Q: The target is an (S)-ureidoglycine aminohydrolase cupin domain-containing protein, and the binder is a nanobody, with residues numbered sequentially along each chain shown.

Target sequence: MPGLIRKSFDSPEETRPFEDGKGQLQLVHMEGGGVGRATFEPGWKWSEHVKPIAQTDSCQAAHKGYFVSGRMKVVMDDGEEMEYGPGDFAVIPPGHDAWTVGDEACVVIDWQGFSDYAKR

Starting nanobody: QVQLVESGGGLVQAGGSLRLSCTASGRTFSLAMGAWFRQAPGKEREFLATVLRGGGRTYYMDSVKGRFTISRDKGKNTVYLQMDSLKPEDTAVYYCTAAKHFLGPYDYWGQGTQVTVSS

In silico complex, binder last:
Amino acid sequence: MPGLIRKSFDSPEETRPFEDGKGQLQLVHMEGGGVGRATFEPGWKWSEHVKPIAQTDSCQAAHKGYFVSGRMKVVMDDGEEMEYGPGDFAVIPPGHDAWTVGDEACVVIDWQGFSDYAKR
Amino acid sequence: QVQLVESGGGLVQAGGSLRLSCTASGRTFSLAMGAWFRQAPGKEREFLATVLRGGGRTYYMDSVKGRFTISRDKGKNTVYLQMDSLKPEDTAVYYCTAAKHFLGPYDYWGQGTQVTVSS
Repeated sequence: MPGLIRKSFDSPEETRPFEDGKGQLQLVHMEGGGVGRATFEPGWKWSEHVKPIAQTDSCQAAHKGYFVSGRMKVVMDDGEEMEYGPGDFAVIPPGHDAWTVGDEACVVIDWQGFSDYAKR
Repeated sequence: QVQLVESGGGLVQAGGSLRLSCTASGRTFSLAMGAWFRQAPGKEREFLATVLRGGGRTYYMDSVKGRFTISRDKGKNTVYLQMDSLKPEDTAVYYCTAAKHFLGPYDYWGQGTQVTVSS
């Protein structure tokens, strides 16, 4: 039987750095999959810093998360858009662009993008 | 469909070196990043290092930083893990992995290659 578990993003099980120093993704494995803390530095934009790597017209990852700090604008392929800020829960379907708004880093906890993390 | 095949594992004495290779086949141009994990018997799989498609950004866990170097070959679908100053604690099956999306799970995993470091 699993007991109490404690993990911290300050000692993550994996870190993925963004290009150009625009932030990072820190991952921990929890029961039922992974949870990430993403830090998007000011000036981060998916279509500038991720699109060249992904080679798709827009981000095709689905996200379910909580915005800890900072602000982010998301624009869906169909033109729907929303700005998220501290305290917001978000569901972001595939097919979008996004960027950090303002001079503060945007910090987001994301459960959906990593549901099968390290479960292989 | 992408397939990953590891090679270069084997038996080595403590303090020695090995170079692991991971060759990808299929639609590799859509892969955002490559990474190495390892798993020792009775332990959970451990992330070691990652490299982005562009080849410029890398990250290493503290347990291997300074001893292991991840790299990729331009023009080839190959990711390498150079392992120096090996310790018995590094004994494990080593897996290469790749993700289609930087903000997503590792979609592809190799079969693994055994590394055994004798004291």

A: Every structure here is a model, and every verdict on binding is a prediction drawn from the modeled interface, not a measurement.

Q: What does Y106A do in the nanobody's CDR3?

A: Computed binding goes down. The tyrosine hydrogen-bonds to target E14 and rests against both E14 and R16, whereas the alanine variant has no reliable modeled pose. Alanine has neither the ring nor the hydroxyl, which probably costs the loop a foothold on this target strand. The starting design remains the parent sequence.

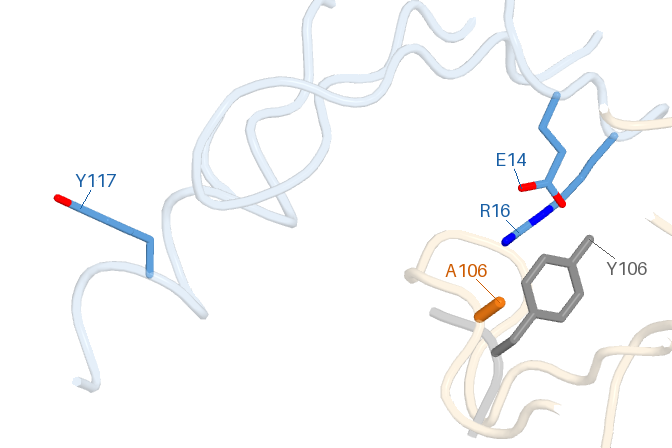
Y106A near target E14, R16 and Y117, with the old side chain in gray, the new one in orange and target residues in blue. Only one of the repeated predictions is pictured each time, with dashes for its possible hydrogen bonds; some don't hold up in repeat predictions, and the text doesn't count them.

Q: What about S30Q, in CDR1?

A: The prediction is about level. Serine only grazes target Q55, and the longer glutamine finds no lasting partner, so there seems to be little at stake here. The mutation is not kept.

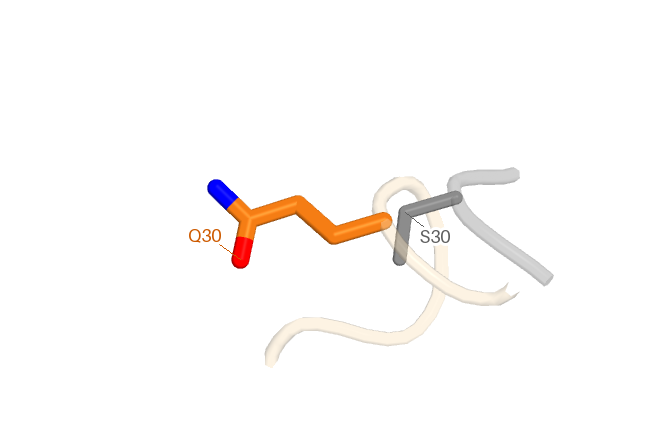
S30Q, with no target residue close enough to be drawn.

Q: How does L103P fare in CDR3?

A: It comes out behind in the prediction. Leucine lies against target H63, but with proline the model cannot place the nanobody with confidence. Proline has less reach and restricts the backbone, either of which could unsettle the loop. Leucine stays.

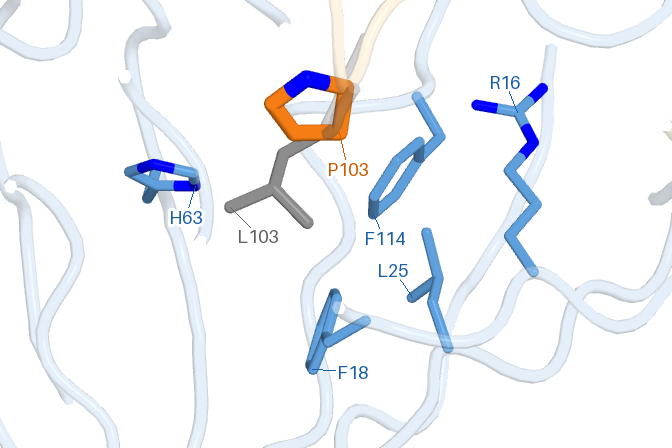
L103P with target R16, F18, L25, H63 and F114.

Q: And L52I, in CDR2?

A: Computed binding holds roughly steady. Leucine touches target E19, while isoleucine touches target P17 and I53 instead, and binder F102 loses its contact with P17. This looks like an even trade between similar hydrophobic side chains, and the parent sequence is unchanged.

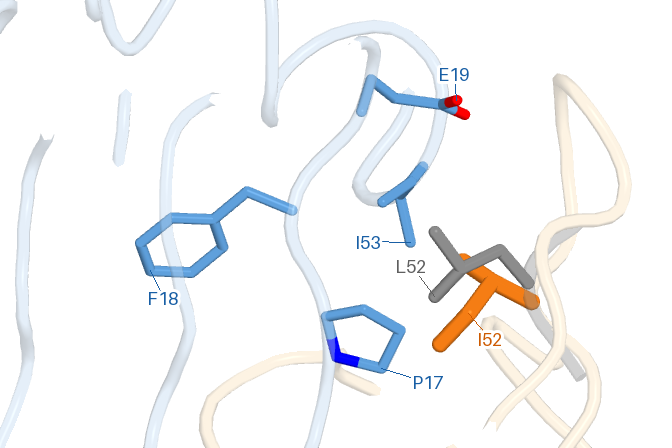
L52I with target P17, F18, E19 and I53.

Q: What happens with G104W, in CDR3?

A: Computed binding drops. The glycine backbone hydrogen-bonds to target R16, and the tryptophan variant yields no trustworthy pose. A backbone bond requires a close approach, which may leave no room for a large ring. Glycine is retained.

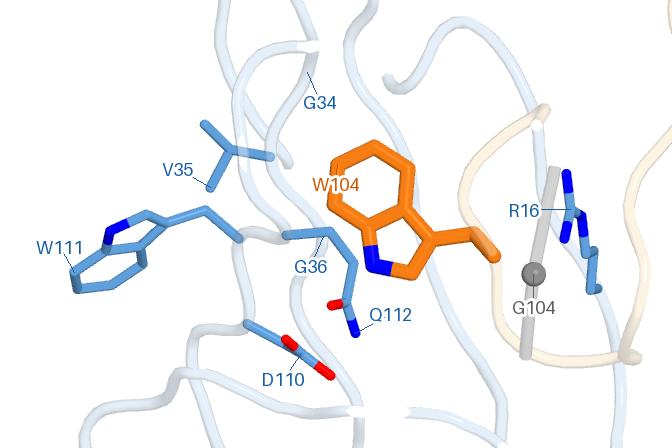
G104W with target R16, G34, V35, G36, D110, W111 and Q112.

Q: How about the next CDR3 residue, with P105D?

A: This variant ties with the parent sequence in the prediction. Proline skims target G113, whereas aspartate lies against target F114, and binder S30 settles against target Q55. The new charge finds no salt bridge, which may be why little changes. The mutation is set aside.

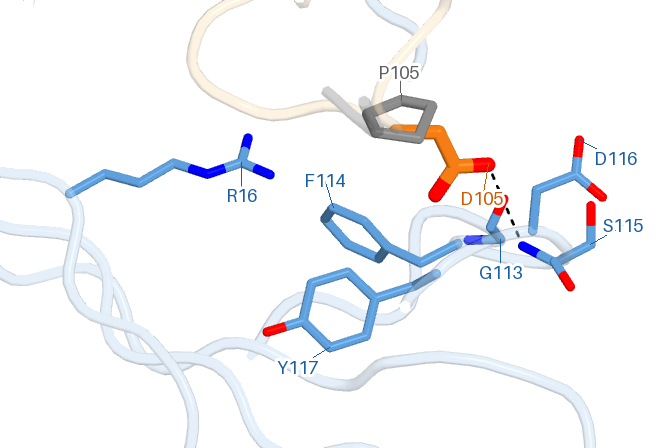
P105D with target R16, G113, F114, S115, D116 and Y117.

Q: What does R53K do in CDR2?

A: It makes no real difference to computed binding. Arginine lies along target I53 and Q55, while lysine keeps the positive charge but only brushes Q55. Elsewhere, binder R45 gains a hydrogen bond to the backbone of target K119, and binder L52 leaves target E19. These changes may cancel out, and arginine stays.

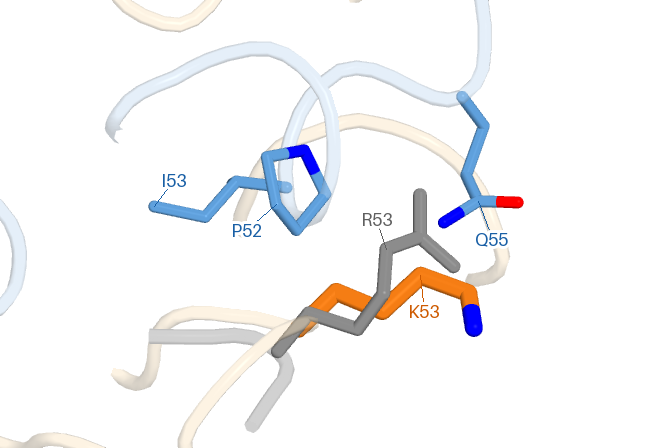
R53K with target P52, I53 and Q55.

Q: How does L103M turn out in CDR3?

A: Computed binding goes up. Where leucine touches target H63, methionine reaches target F18 and F40. Its flexible, sulfur-containing chain plausibly fits well against those aromatic rings.

Salt bridges also appear between binder E44 and target K7 and between binder R57 and target E19, so the gain may be partly indirect. It comes despite E44 nearing the like-charged target E13, binder L52 leaving E19, and binder F102 leaving target P17. L103M enters the parent sequence.

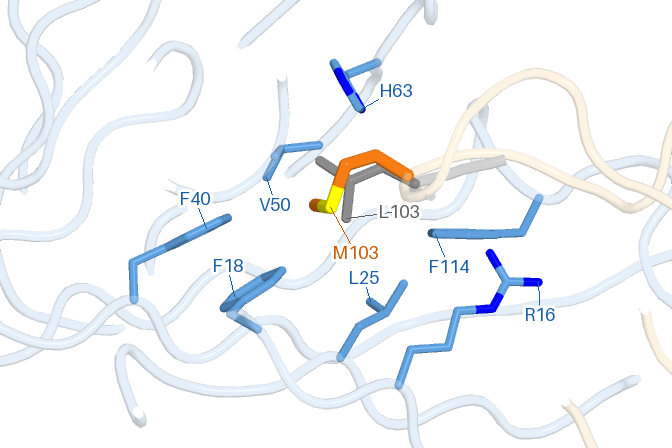
L103M with target R16, F18, L25, F40, V50, H63 and F114.

Q: On that background, what does G55N do in CDR2?

A: It comes out far ahead in the prediction. Glycine has no stable contact, and asparagine only grazes target E19 and I53, too little to explain so large a gain. However, the whole pose shifts: framework residue F37 of the binder meets target H29, and the backbone of binder M103 hydrogen-bonds to target Q112. The benefit may come from this reseating. The parent sequence now carries G55N+L103M.

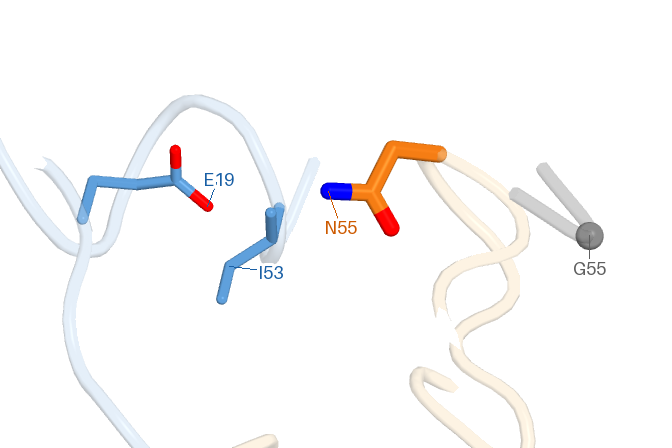
G55N with target E19 and I53, the old binder laid onto the new pose.

Q: What about A32V, in CDR1?

A: Computed binding stays about where it is. Alanine has no persistent contact, while the larger valine reaches target A54. Binder R57 also gains a hydrogen bond to the backbone of target P17, and binder Y106 leans on target R16. These additions bring no clear predicted benefit, so alanine stays.

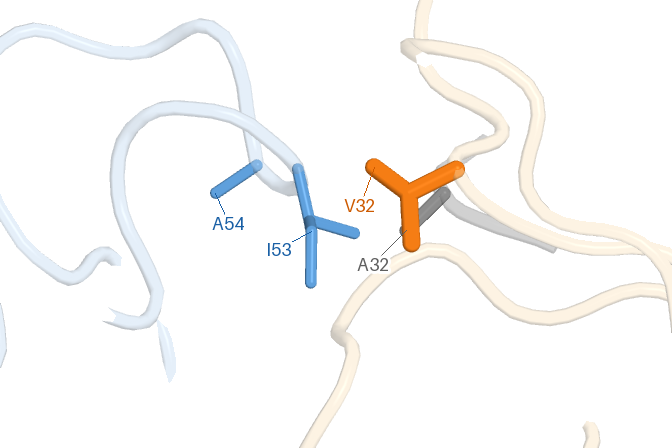
A32V with target I53 and A54.

Q: How does F102W fare in CDR3?

A: It falls behind in the prediction. Phenylalanine sits among target R16, F18, V50 and I53, with its backbone hydrogen-bonded to R16. Tryptophan keeps all of this and adds target P17, so the contacts do not explain the loss. The larger, more polar ring may fit this mostly hydrophobic patch less comfortably. Phenylalanine is kept.

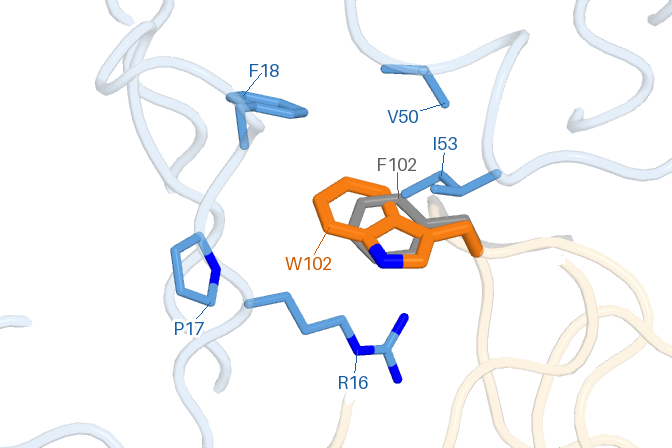
F102W with target R16, P17, F18, V50 and I53.

Q: And R57H, in CDR2?

A: Computed binding declines. Arginine forms a salt bridge with target E19, which histidine hardly reaches. Being shorter and mostly uncharged at neutral pH, histidine is probably a poor partner for that glutamate. Binder F37 also loses target H29, and binder P105 loses target Q112. The parent sequence keeps arginine.

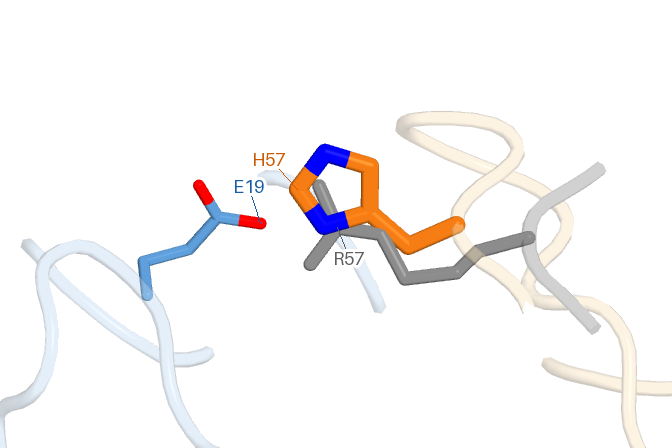
R57H with target E19.

Q: What is the result of Y106V in CDR3?

A: Computed binding goes down sharply. Tyrosine both touches and hydrogen-bonds to target E14, while valine contacts target H29 instead, and binder M61 comes away from target E13. Together with the alanine variant, this suggests that a small nonpolar side chain cannot replace the ring and hydroxyl, though it does not reveal which matters more. Tyrosine remains.

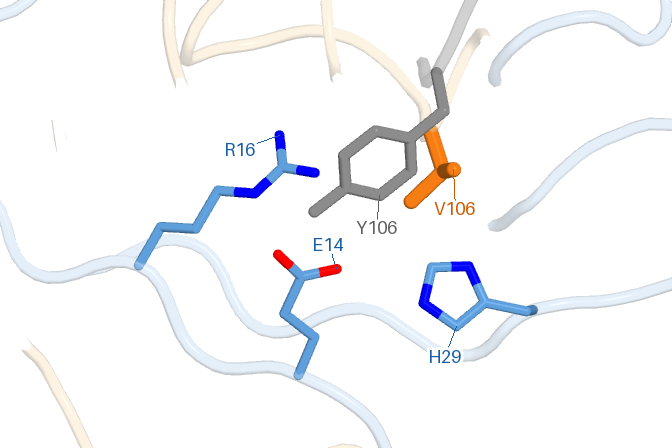
Y106V with target E14, R16 and H29.

Q: What does G54A do in CDR2?

A: This variant comes out ahead in the prediction. Glycine is only in glancing contact with target I53 and Q55, whereas alanine sits against both. Binder R57 also gains a hydrogen bond to the backbone of target P17. The added methyl group probably fills a small gap, and it may steady the loop as well. The parent sequence becomes G54A+G55N+L103M.

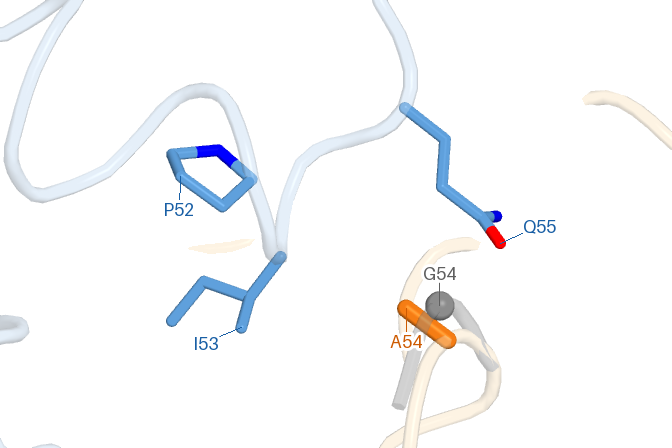
G54A with target P52, I53 and Q55.

Q: How about M103F, in CDR3?

A: The prediction puts it behind. Methionine nestles against target F18, F40 and H63, with a backbone hydrogen bond to target Q112. Phenylalanine keeps those side-chain contacts and extends to target L25, W44, W46 and V50, but the hydrogen bond disappears.

Elsewhere, binder F47 leaves target E13, binder Y59 leaves target E14, and binder H101 loses its hydrogen bond to the backbone of target Q60. The rigid ring seems to fill the pocket at the expense of the surrounding fit. Methionine stays.

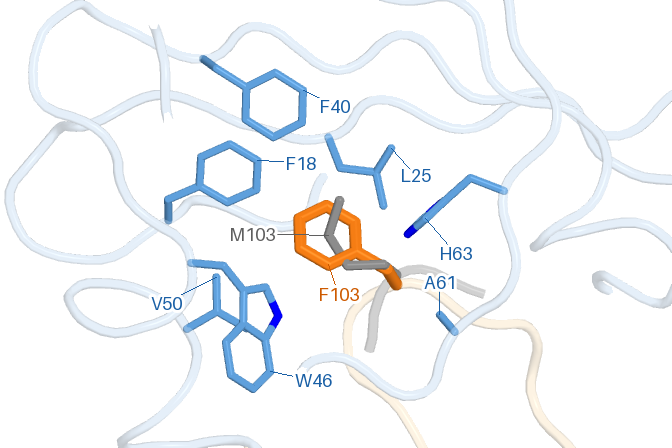
M103F with target F18, L25, F40, W46, V50, A61 and H63.

Q: What does A32V in CDR1 do on the current parent sequence?

A: Computed binding is again essentially unchanged. Valine touches target I53 and A54, where alanine has no steady partner. Binder N55 gains a hydrogen bond to target E19, and binder M103 reaches target L25. Against that, binder F47 loses target E13, binder A54 loses target Q55, and binder H101 loses its bond to the target Q60 backbone. Gains and losses appear to balance, and the mutation is not adopted.

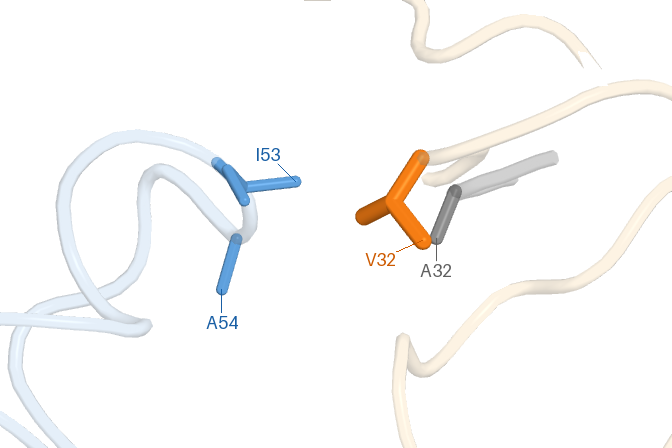
A32V with target I53 and A54.

Q: And G104N, in CDR3?

A: It comes out far behind in the prediction. Asparagine preserves glycine's backbone hydrogen bond to target R16, and binder P105 now touches target G34. But binder F47 loses target E13, binder Y59 loses target E14, and binder R57 loses its bond to the target P17 backbone. Since tryptophan also fares worse, this position may lack room for a side chain or need a backbone shape that glycine adopts most easily. Glycine is kept.

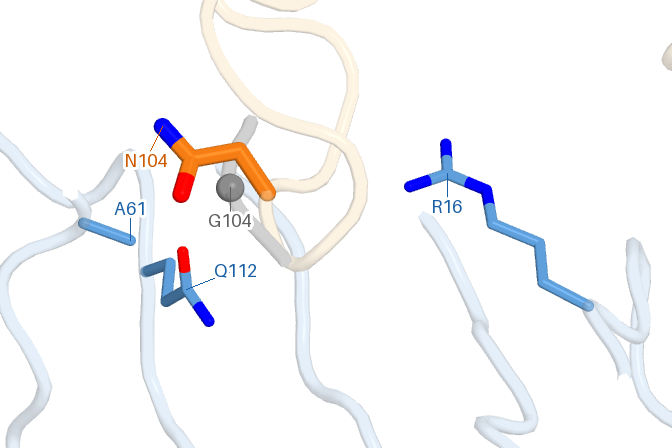
G104N with target R16, A61 and Q112.

Q: Which design is best overall?

A: G54A+G55N+L103M, which comes out far ahead of the starting nanobody in the prediction and has a confidently modeled interface.

Its sequence is: QVQLVESGGGLVQAGGSLRLSCTASGRTFSLAMGAWFRQAPGKEREFLATVLRANGRTYYMDSVKGRFTISRDKGKNTVYLQMDSLKPEDTAVYYCTAAKHFMGPYDYWGQGTQVTVSS

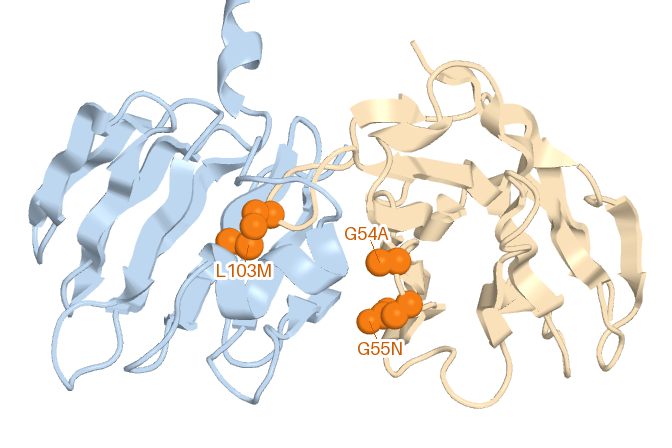
The whole final complex, with the target in pale blue, the binder in pale orange and the side chains that differ from the start as orange spheres.

Q: What does this target want from a binder?

A: The predictions favor a CDR3 held close to target R16 by backbone hydrogen bonds from binder positions 102 and 104. They favor phenylalanine at 102, against target F18, V50 and I53, flexible methionine at 103, against target F18, F40 and H63, and glycine at 104. At 106 they favor tyrosine, which in the best design hydrogen-bonds to target E14 and R16.

In CDR2, they favor a long, positively charged side chain at 57 for target E19, a small alanine at 54 against target I53 and Q55, and asparagine at 55, whose effect seems indirect. The modeled interface also draws on the framework, with binder F37, F47 and M61 covering target E13, E14 and H29, and binder E44 pairing with target K7, although no mutation tests these positions.

The substitutions tried at binder positions 30, 32, 52, 53 and 105 make little predicted difference. The models argue against tryptophan at 102, proline or phenylalanine at 103, replacing glycine at 104, small nonpolar residues at 106 and histidine at 57. In this CDR3, a bulkier side chain can touch more of the target and still lower computed binding.